Biochemist: Our target is a toxin from Cyclobacterium, possibly just one domain of it. The site lies mostly on its helices, where target residues L13, W17, Y21, L26, V33 and M37 offer greasy surface and E14, E18, D30 and D41 add negative charge. The binder is a nanobody, numbered straight along the chain shown rather than by an antibody scheme.

Target sequence: MKFQLSRLAINDLENIWEYTYTNWSLKQADNYVKQIMTQIDNICINPELGRQIISIKPNHRMIKINAHFIVYQVDGELLKVDRIVHERMDIPNRIG

Starting nanobody: EVQLVESGGGLVQAGGSLRLSCVASGIDDYIGIMAWYRQPPGNERDWVATILPRRTGYADSVKGRFTVSRDNAKNTLYLQMNSLEPEDTATYYCWDLGPRIWGQGTLVTVSS

Structure prediction before any mutation:
């Protein structure tokens, strides 16, 4: 199936890149965003890889990549990536 | 289908400048993250510069000498390379994170 990142998810990705670039290197920043995209590809192959998020977001799942979770849902033939959030963030308040 | 075509490579003496172009065509890249890589002869591809909607970044070896930019109206990514050194000799590749594709590359040769 195909994927689409929400505007918030794209902003999340840019912030992750900038944090990694500032604290480590271009190589590490680019590699991390590539790893996130690879995990999204894996979800496109098998959307059930992530665990379901409790009843307040019944169609949403999340899967871990390094220190972040990819929060996503399936809408027909489209994988919607809603957010990419740090594991220590309050995930229910970040899901729009 | 998205295609990336690099151009602007050539032979230049050390201390010189070149500007590379990468023209993107096909489906829009809604993520907006593109990068320049380079592959020196006999080596693996290496990171050069990345552009995001509101950010840019550079490998330490090119910082201050290279500038990445883009013209969204022309769907073109640029790499301005100043103060070129023989170690900058490589095939330069454009990369787009959305479709995760490479261009075919453009050769830059810097002579001493």
């Amino acid at each position: 199936m195909k994927f689409q990142l929400s505007r918030l998810a794209i902003n999340d990705l840019e912030n992750i890149w900038e944090y990694t670039y500032t604290n480590w290197s271009l190589k590490q920043a680019d590699n991390y965003v590539k790893q996130i995209m690879t995990q999204i590809d894996n979800i496109c192959i098998n959307p059930e890889l992530g665990r379901q998020i409790i009843s307040i977001k019944p169609n949403h799942r999340m899967i871990k990549i390094n220190a972040h979770f990819i929060v996503y849902q399936v809408d027909g033939e489209l994988l919607k990536v809603d957010r990419i959030v740090h594991e220590r963030m309050d995930i229910p308040n970040r899901i729009g | 289908e998205v295609q990336l075509v690099e151009s602007g490579g050539g032979l230049v003496q050390a201390g010189g400048s070149l500007r590379l172009s990468c023209v993107a065509s096909g489906i829009d890249d809604y993520i907006g993250i593109m990068a320049w890589y380079r592959q020196p002869p006999g080596n693996e591809r290496d990171w050069v510069a990345t552009i995001l909607p509101r950010r840019t970044g550079y490998a330490d070896s090119v910082k201050g000498r290279f500038t990445v930019s883009r013209d969204n109206a022309k769907n073109t990514l640029y790499l301005q390379m100043n103060s070129l050194e023989p170690e900058d000799t490589a095939t330069y590749y454009c990369w787009d994170l959305g479709p995760r594709i490479w261009g075919q590359g453009t050769l830059v040769t810097v002579s001493s």

Structural biologist: One caution: every structure and every verdict on binding here comes from a structure prediction model, and no assay stands behind any of it. At the start, the nanobody's CDR2 arginines R54 and R55 pair with target E14 and E18, CDR3's R100 pairs with target D41, and I31, I33, L52 and L97 supply greasy contact.

Biochemist: Trial 1 is I33F/A59V, in CDR1 and at the edge of CDR2. Does it improve binding to the target?

Structural biologist: Yes, the model ranks it better, so both mutations carry forward into the running best. I33 touches only target L13, while F33 reaches L13, E14, W17 and V33. V59 now rests against target L26, which A59 hardly met. The larger greasy side chains probably cover more of the helices, though the two mutations aren't separated.

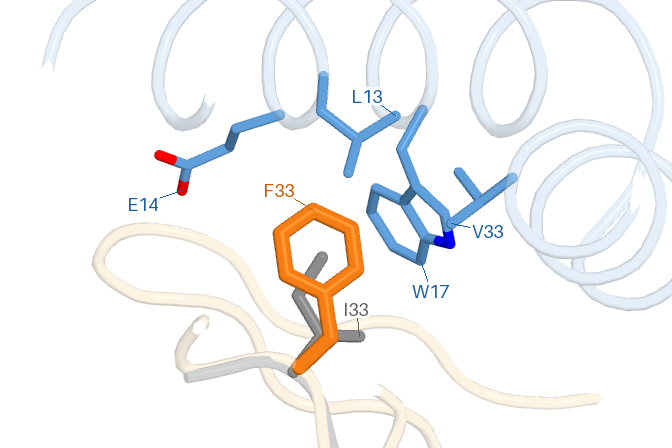
Close-up of I33F, with the old side chain in gray, the new one in orange and target residues L13, E14, W17 and V33 in blue. Throughout, dashed lines are the polar contacts of just the one model drawn; the text goes by what most predictions agree on, which may be fewer bonds.

Biochemist: Trial 2 is T50H/P53Y, both in CDR2. Predict the outcome on complex formation with the target.

Structural biologist: Complex formation is predicted to be strongly disfavoured, and the running best stays. T50 sits against target W17 and D30, with a hydrogen bond to D30, and P53 lies on target E14. With both replaced, the model can't settle on a reliable placement, so there are no new contacts to read and no way to say which mutation hurts.

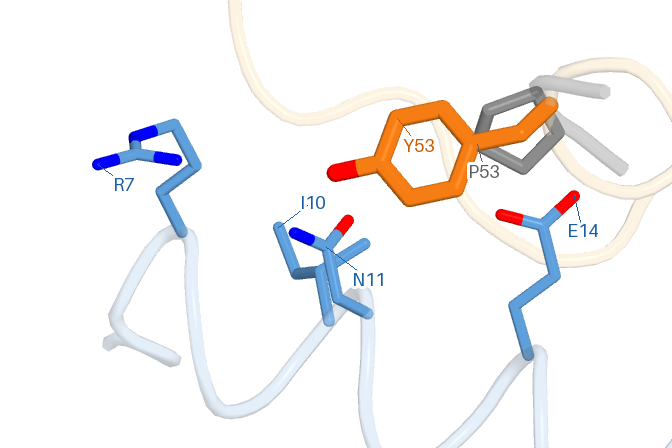
Close-up of P53Y, laid onto the earlier design's pose, with target residues R7, I10, N11 and E14.

Biochemist: Trial 3 is D28V/R55E. Would you kindly tell me whether this variant is a gain or a loss for binding, in your view?

Structural biologist: Seemingly a loss, by the model's ranking, so the running best is unchanged. D28 in CDR1 only grazes target K2, and V28 has no lasting contact. R55 forms a salt bridge with target E18; E55 stays in the same place but puts a negative charge beside target E14 and E18. Repulsion there is the likely reason.

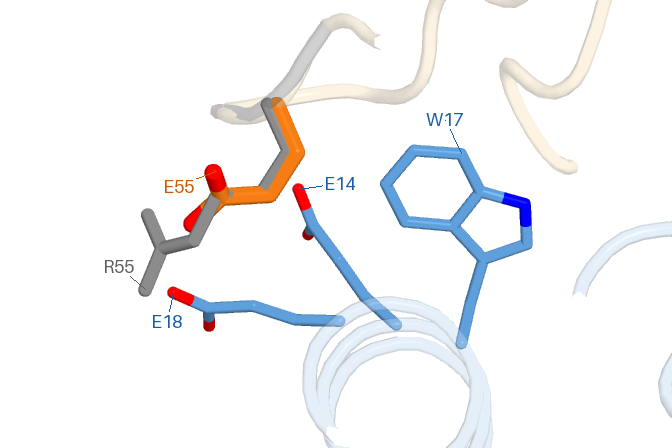
Close-up of R55E, with target residues E14, W17 and E18.

Biochemist: Trial 4 is R55N/T56W/R100Y, two mutations in CDR2 and one in CDR3. How does it look for binding?

Structural biologist: Poor; predicted binding deteriorates sharply, and the running best stays. R55 pairs with target E18, R100 pairs with target D41, and T56 only skims target W17 and Y21. No trustworthy pose emerges for the variant. Removing two positive charges from an acidic site may contribute, but the trial can't divide the blame among three mutations.

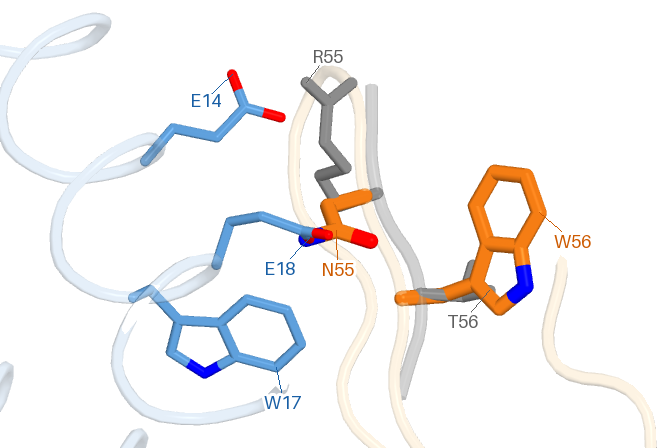
Close-up of R55N and T56W, laid onto the earlier design's pose, with target residues E14, W17 and E18.

Biochemist: Trial 5 is Y30F/L97S, in CDR1 and CDR3. Does it improve binding to the target?

Structural biologist: No, it's predicted to be roughly neutral, so the running best stays. Y30 has only a glancing contact with target I10, and F30 has none that lasts. L97 lies on target V33 and M37, and S97 gives that up. Meanwhile the binder's F33 moves from target L13 and E14 to D30 and K34, which may compensate.

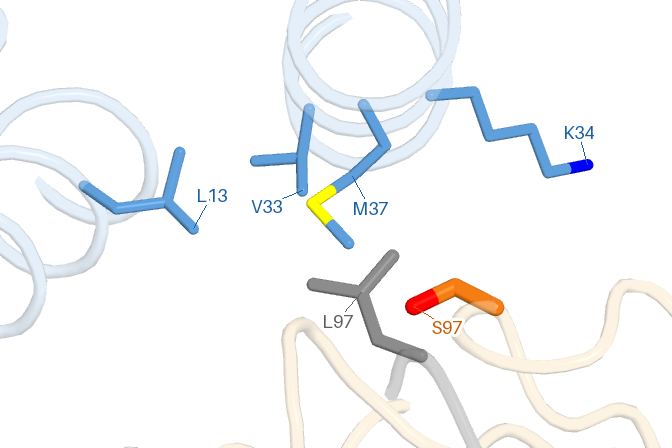
Close-up of L97S, with target residues L13, V33, K34 and M37.

Biochemist: Trial 6 is T50V/Y58F, both in CDR2. What outcome do you predict for complex formation?

Structural biologist: It is predicted to be strongly disfavoured, and the running best stays. Valine has no hydroxyl, so V50 can't make T50's hydrogen bond to target D30. Y58 bonds to target Y21 through its backbone, which phenylalanine also has. That makes T50V the likelier culprit, but the model offers no dependable pose to confirm it.

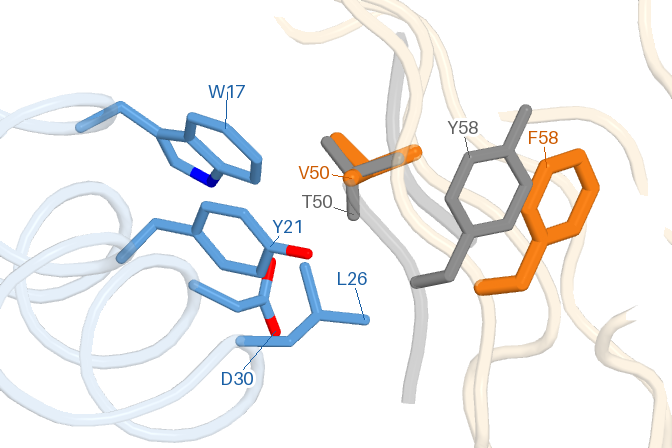
Close-up of T50V and Y58F, with target residues W17, Y21, L26 and D30.

Biochemist: Trial 7 is T50A/R54Y/L97S. A gain or a loss, in your view?

Structural biologist: Seemingly a heavy loss, as modelled, and the running best stays. A50 can't make the side-chain bond to target D30, and Y54 can't replace R54's salt bridge with target E14. L97S looks less suspect, since it was tolerated alongside Y30F. Again the pose is unreliable, so this remains inference.

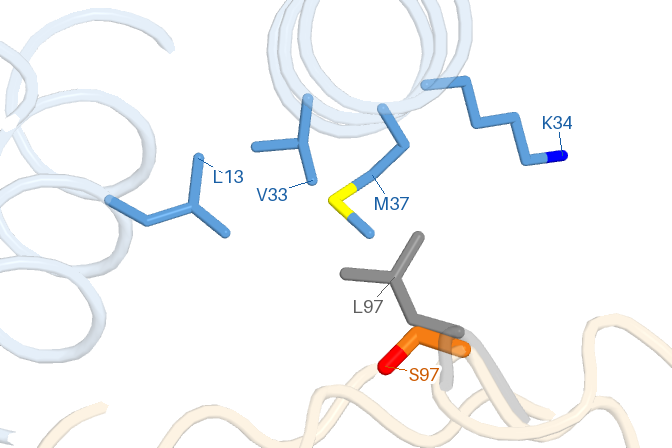
Close-up of L97S, laid onto the earlier design's pose, with target residues L13, V33, K34 and M37.

Biochemist: Trial 8 is I31P/R54K/G57M. How does it look for binding?

Structural biologist: Poor; predicted binding deteriorates, and the running best stays. P31 actually touches more than I31 did, reaching target L5, I10, L13 and M37, and M57 gains target W17 and Y21. But K54 lacks R54's salt bridge with target E14, and the binder's Y37 and W47 lose hydrogen bonds to target K34 and D30. Those polar losses may outweigh the added greasy contact.

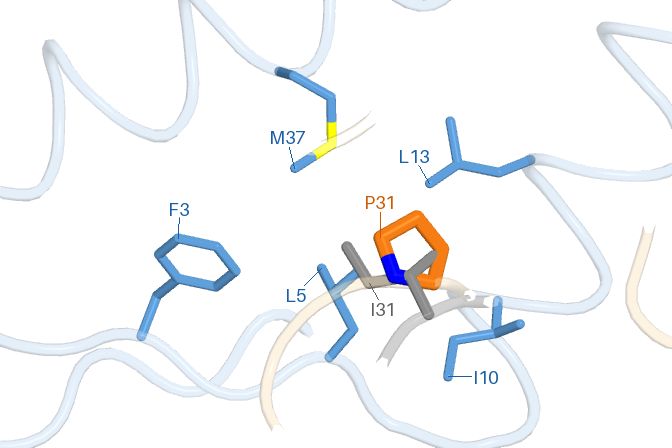
Close-up of I31P, with target residues F3, L5, I10, L13 and M37.

Biochemist: Trial 9 is L52S/R55N, both in CDR2. Does it improve binding to the target?

Structural biologist: No, the prediction is roughly neutral, and the running best stays. S52 swaps L52's contact with target E14 and W17 for a hydrogen bond to E14. N55 replaces the salt bridge with hydrogen bonds to target E14 and E18. Polar, uncharged groups can apparently serve beside these acids. It also suggests R55N wasn't the main problem in trial 4.

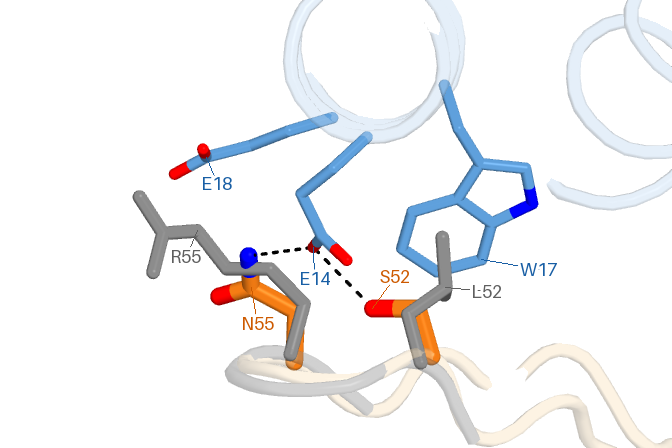
Close-up of R55N and L52S, with target residues E14, W17 and E18.

Biochemist: Trial 10 is G57Y/L97Y/G98L, one mutation in CDR2 and two in CDR3. Predict the outcome on complex formation.

Structural biologist: Complex formation is predicted to be favoured, and all three mutations join I33F/A59V in the running best. G57 had only slight contact; Y57 covers target W17, E18, Y21 and T22 and hydrogen-bonds to E18. Y97 leaves target V33 and M37 for W17 and a hydrogen bond to D30, while L98 reaches target I10. The whole pose shifts, and the binder's Y30 and Y37 now bond to target E14 and D30. Tyrosine's mix of ring and hydroxyl seems to suit this surface, though no single mutation earns the credit.

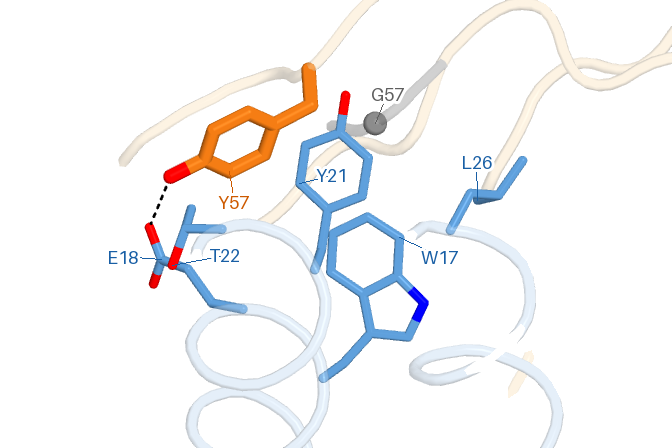
Close-up of G57Y, with target residues W17, E18, Y21, T22 and L26.

Biochemist: Trial 11 is G32K/L52T. Is this variant a gain or a loss for binding?

Structural biologist: Seemingly a loss, according to the model, so the running best stays. K32 brings a positive charge near target R7, where G32 had merely brushed E14. T52 hydrogen-bonds to target E14 but gives up L52's contact with W17 and E18. R54 and R55 gain salt bridges with those two acids, yet that isn't enough. Repulsion between K32 and target R7 is a plausible cause.

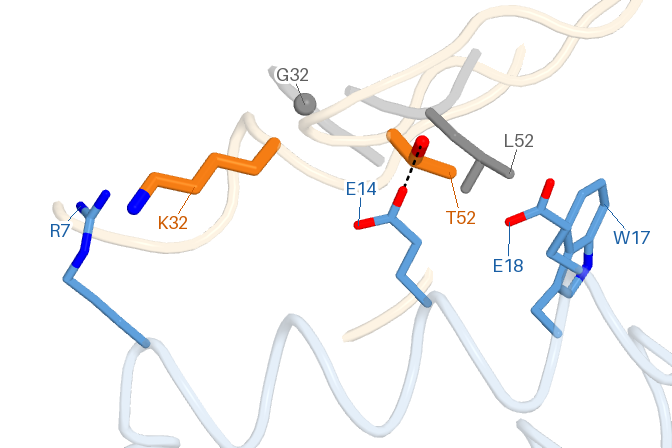
Close-up of L52T and G32K, with target residues R7, E14, W17 and E18.

Biochemist: Trial 12 is Y57L/Y97L/L98W. How does it look for binding?

Structural biologist: Poor; predicted binding deteriorates, and the running best stays. L57 keeps target W17 and Y21 but can't hydrogen-bond to E18. L97 still touches target D30 without bonding to it, and W98 trades I10 for K34, M37 and T38. The pose shifts again, and Y37's bond to D30 goes too. Losing both hydrogen bonds to D30 may be what costs most.

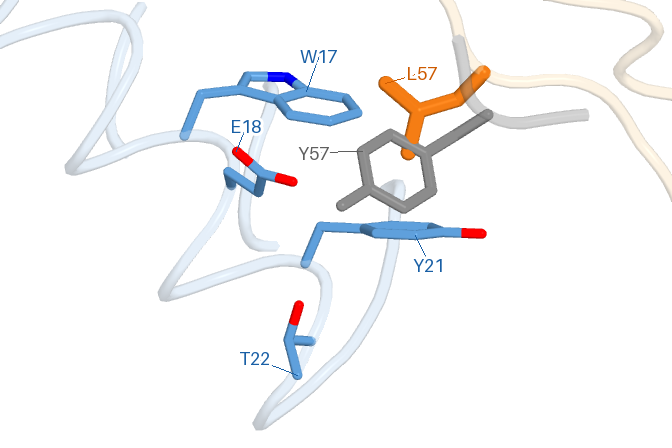
Close-up of Y57L, with target residues W17, E18, Y21 and T22.

Biochemist: Trial 13 is F33I/L52G. Does it improve binding to the target?

Structural biologist: No, it's predicted to be roughly neutral, and the running best stays. I33 keeps target L13 and E14 but loses W17. G52 hardly meets E14, where L52 covered E14, W17 and E18. Elsewhere, the binder's W47 picks up target W17 and P53 picks up I10, so neighbours may be filling in.

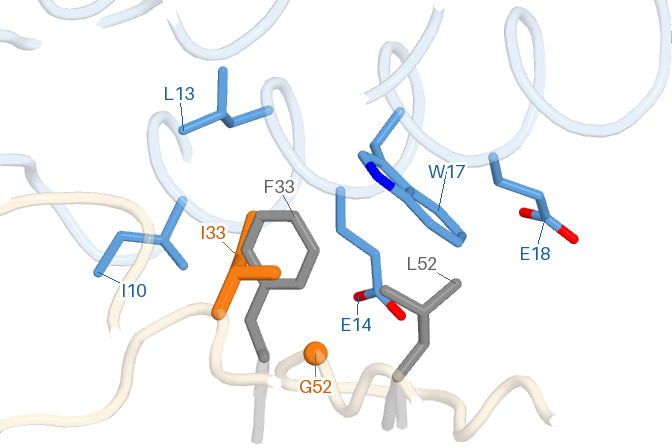
Close-up of F33I and L52G, with target residues I10, L13, E14, W17 and E18.

Biochemist: Trial 14 is L52I/Y57F. What do you predict for complex formation?

Structural biologist: It is predicted to be essentially unaffected, and the running best stays. I52 keeps target E14 and E18 but not W17. F57 loses the hydrogen bond to target E18 yet still covers W17, E18 and Y21. The aromatic ring may therefore matter more at position 57 than the hydroxyl, although R54's new salt bridge with E18 could be masking a cost.

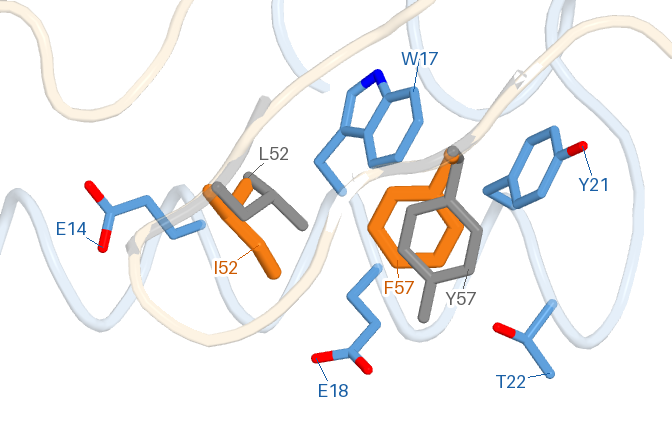
Close-up of Y57F and L52I, with target residues E14, W17, E18, Y21 and T22.

Biochemist: Trial 15 is P53L/R55T. A gain or a loss, in your view?

Structural biologist: Seemingly neither; a wash in the model, so the running best stays. L53 exchanges P53's side-chain contact with target E14 for a backbone hydrogen bond to it. In this pose R55 only skims target E18, and T55 does the same, so little is lost there.

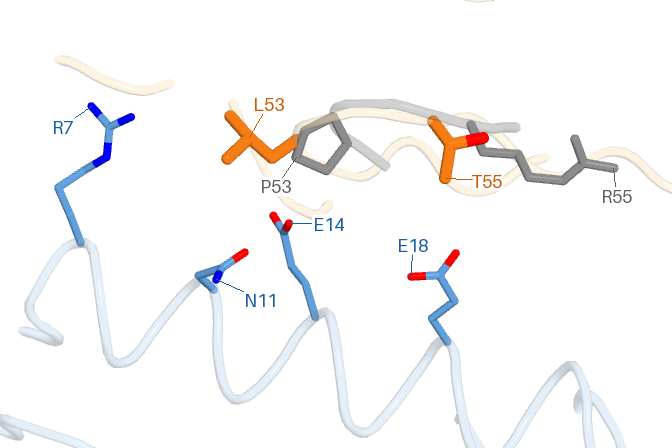
Close-up of P53L and R55T, with target residues R7, N11, E14 and E18.

Biochemist: Trial 16 is G32D/F33D/P53T. How does it look for binding?

Structural biologist: Poor; predicted binding deteriorates severely, and the running best stays. F33 covers target L13, E14 and W17, whereas D33 keeps only E14, an acid facing an acid. T53 does gain hydrogen bonds to E14, and D32 finds no stable partner. Charge repulsion and lost greasy contact at position 33 are the likely trouble, though three mutations changed together.

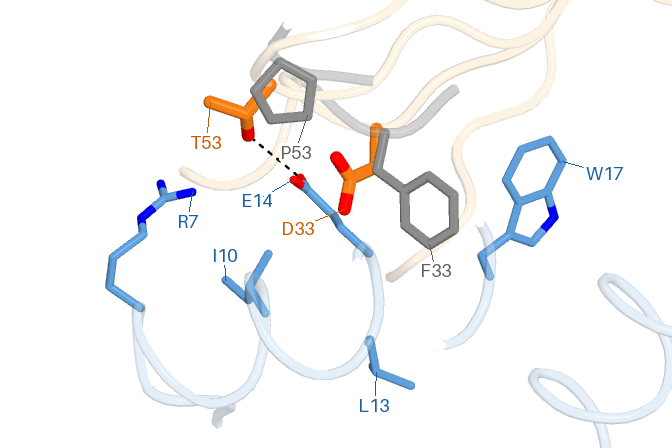
Close-up of F33D and P53T, with target residues R7, I10, L13, E14 and W17.

Biochemist: Trial 17 is P53I/L98Y. Does it improve binding to the target?

Structural biologist: No, the model expects worse binding, and the running best stays. Y98 touches target F3, L5 and I10 and hydrogen-bonds to L5's backbone, where L98 met only I10. I53 keeps target E14 and adds a backbone hydrogen bond. On contacts alone this should look good, so they don't explain the result.

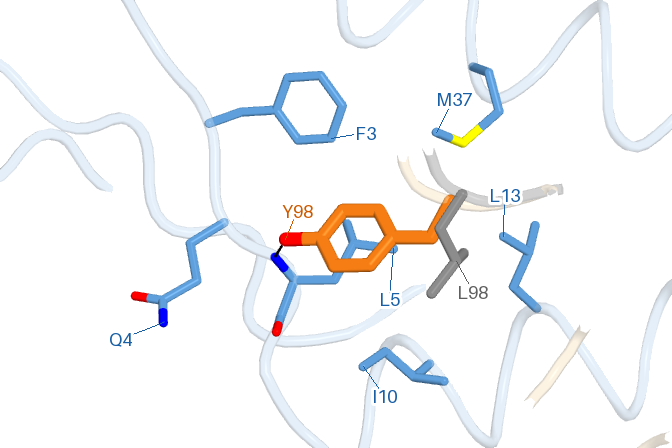
Close-up of L98Y, with target residues F3, Q4, L5, I10, L13 and M37.

Biochemist: Which design finishes as the overall best?

Structural biologist: The one from trial 10, carrying I33F/A59V/G57Y/L97Y/G98L. It is predicted to bind better than the start, with a confidently modelled interface.

Final nanobody: EVQLVESGGGLVQAGGSLRLSCVASGIDDYIGFMAWYRQPPGNERDWVATILPRRTYYVDSVKGRFTVSRDNAKNTLYLQMNSLEPEDTATYYCWDYLPRIWGQGTLVTVSS

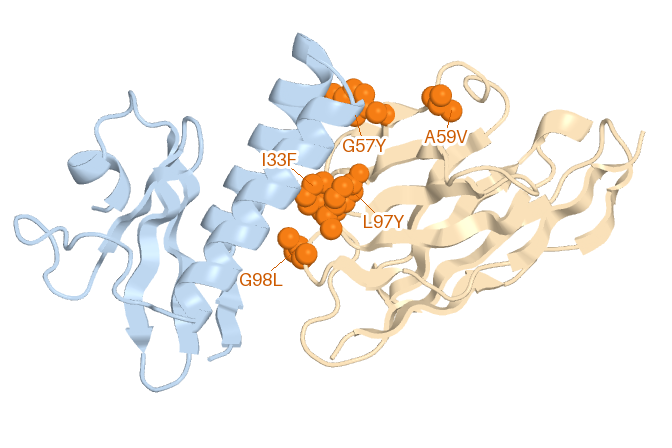
The whole final complex, with the target in pale blue, the binder in pale orange and the side chains that differ from the start as orange spheres.

Biochemist: So what does this target want from a binder?

Structural biologist: The predictions favor a greasy side chain at binder position 33, against target L13 and E14; phenylalanine and isoleucine both serve, while aspartate appears in a severe failure. At 57 they favor an aromatic ring over target W17, E18 and Y21, with the hydroxyl seemingly optional. Tyrosine at 97, bonding to target D30, and leucine at 98, on target I10, belong to the best design, but their separate worth is untested.

Biochemist: And what should a designer leave alone or avoid?

Structural biologist: Keep T50: histidine, valine and alanine there all came with severe predicted losses, though always alongside other mutations. Keeping R54 and R100, which can pair with target E14 and D41, also looks prudent, on similarly bundled evidence. Positions 52 and 55 are more forgiving: 52 accepts serine, glycine or isoleucine, and 55 accepts asparagine or threonine, in at least one pairing each. Avoid adding negative charge near target E14 and E18, or positive charge near target R7. And don't simply count contacts: trials 8 and 17 add several and are still predicted to bind worse.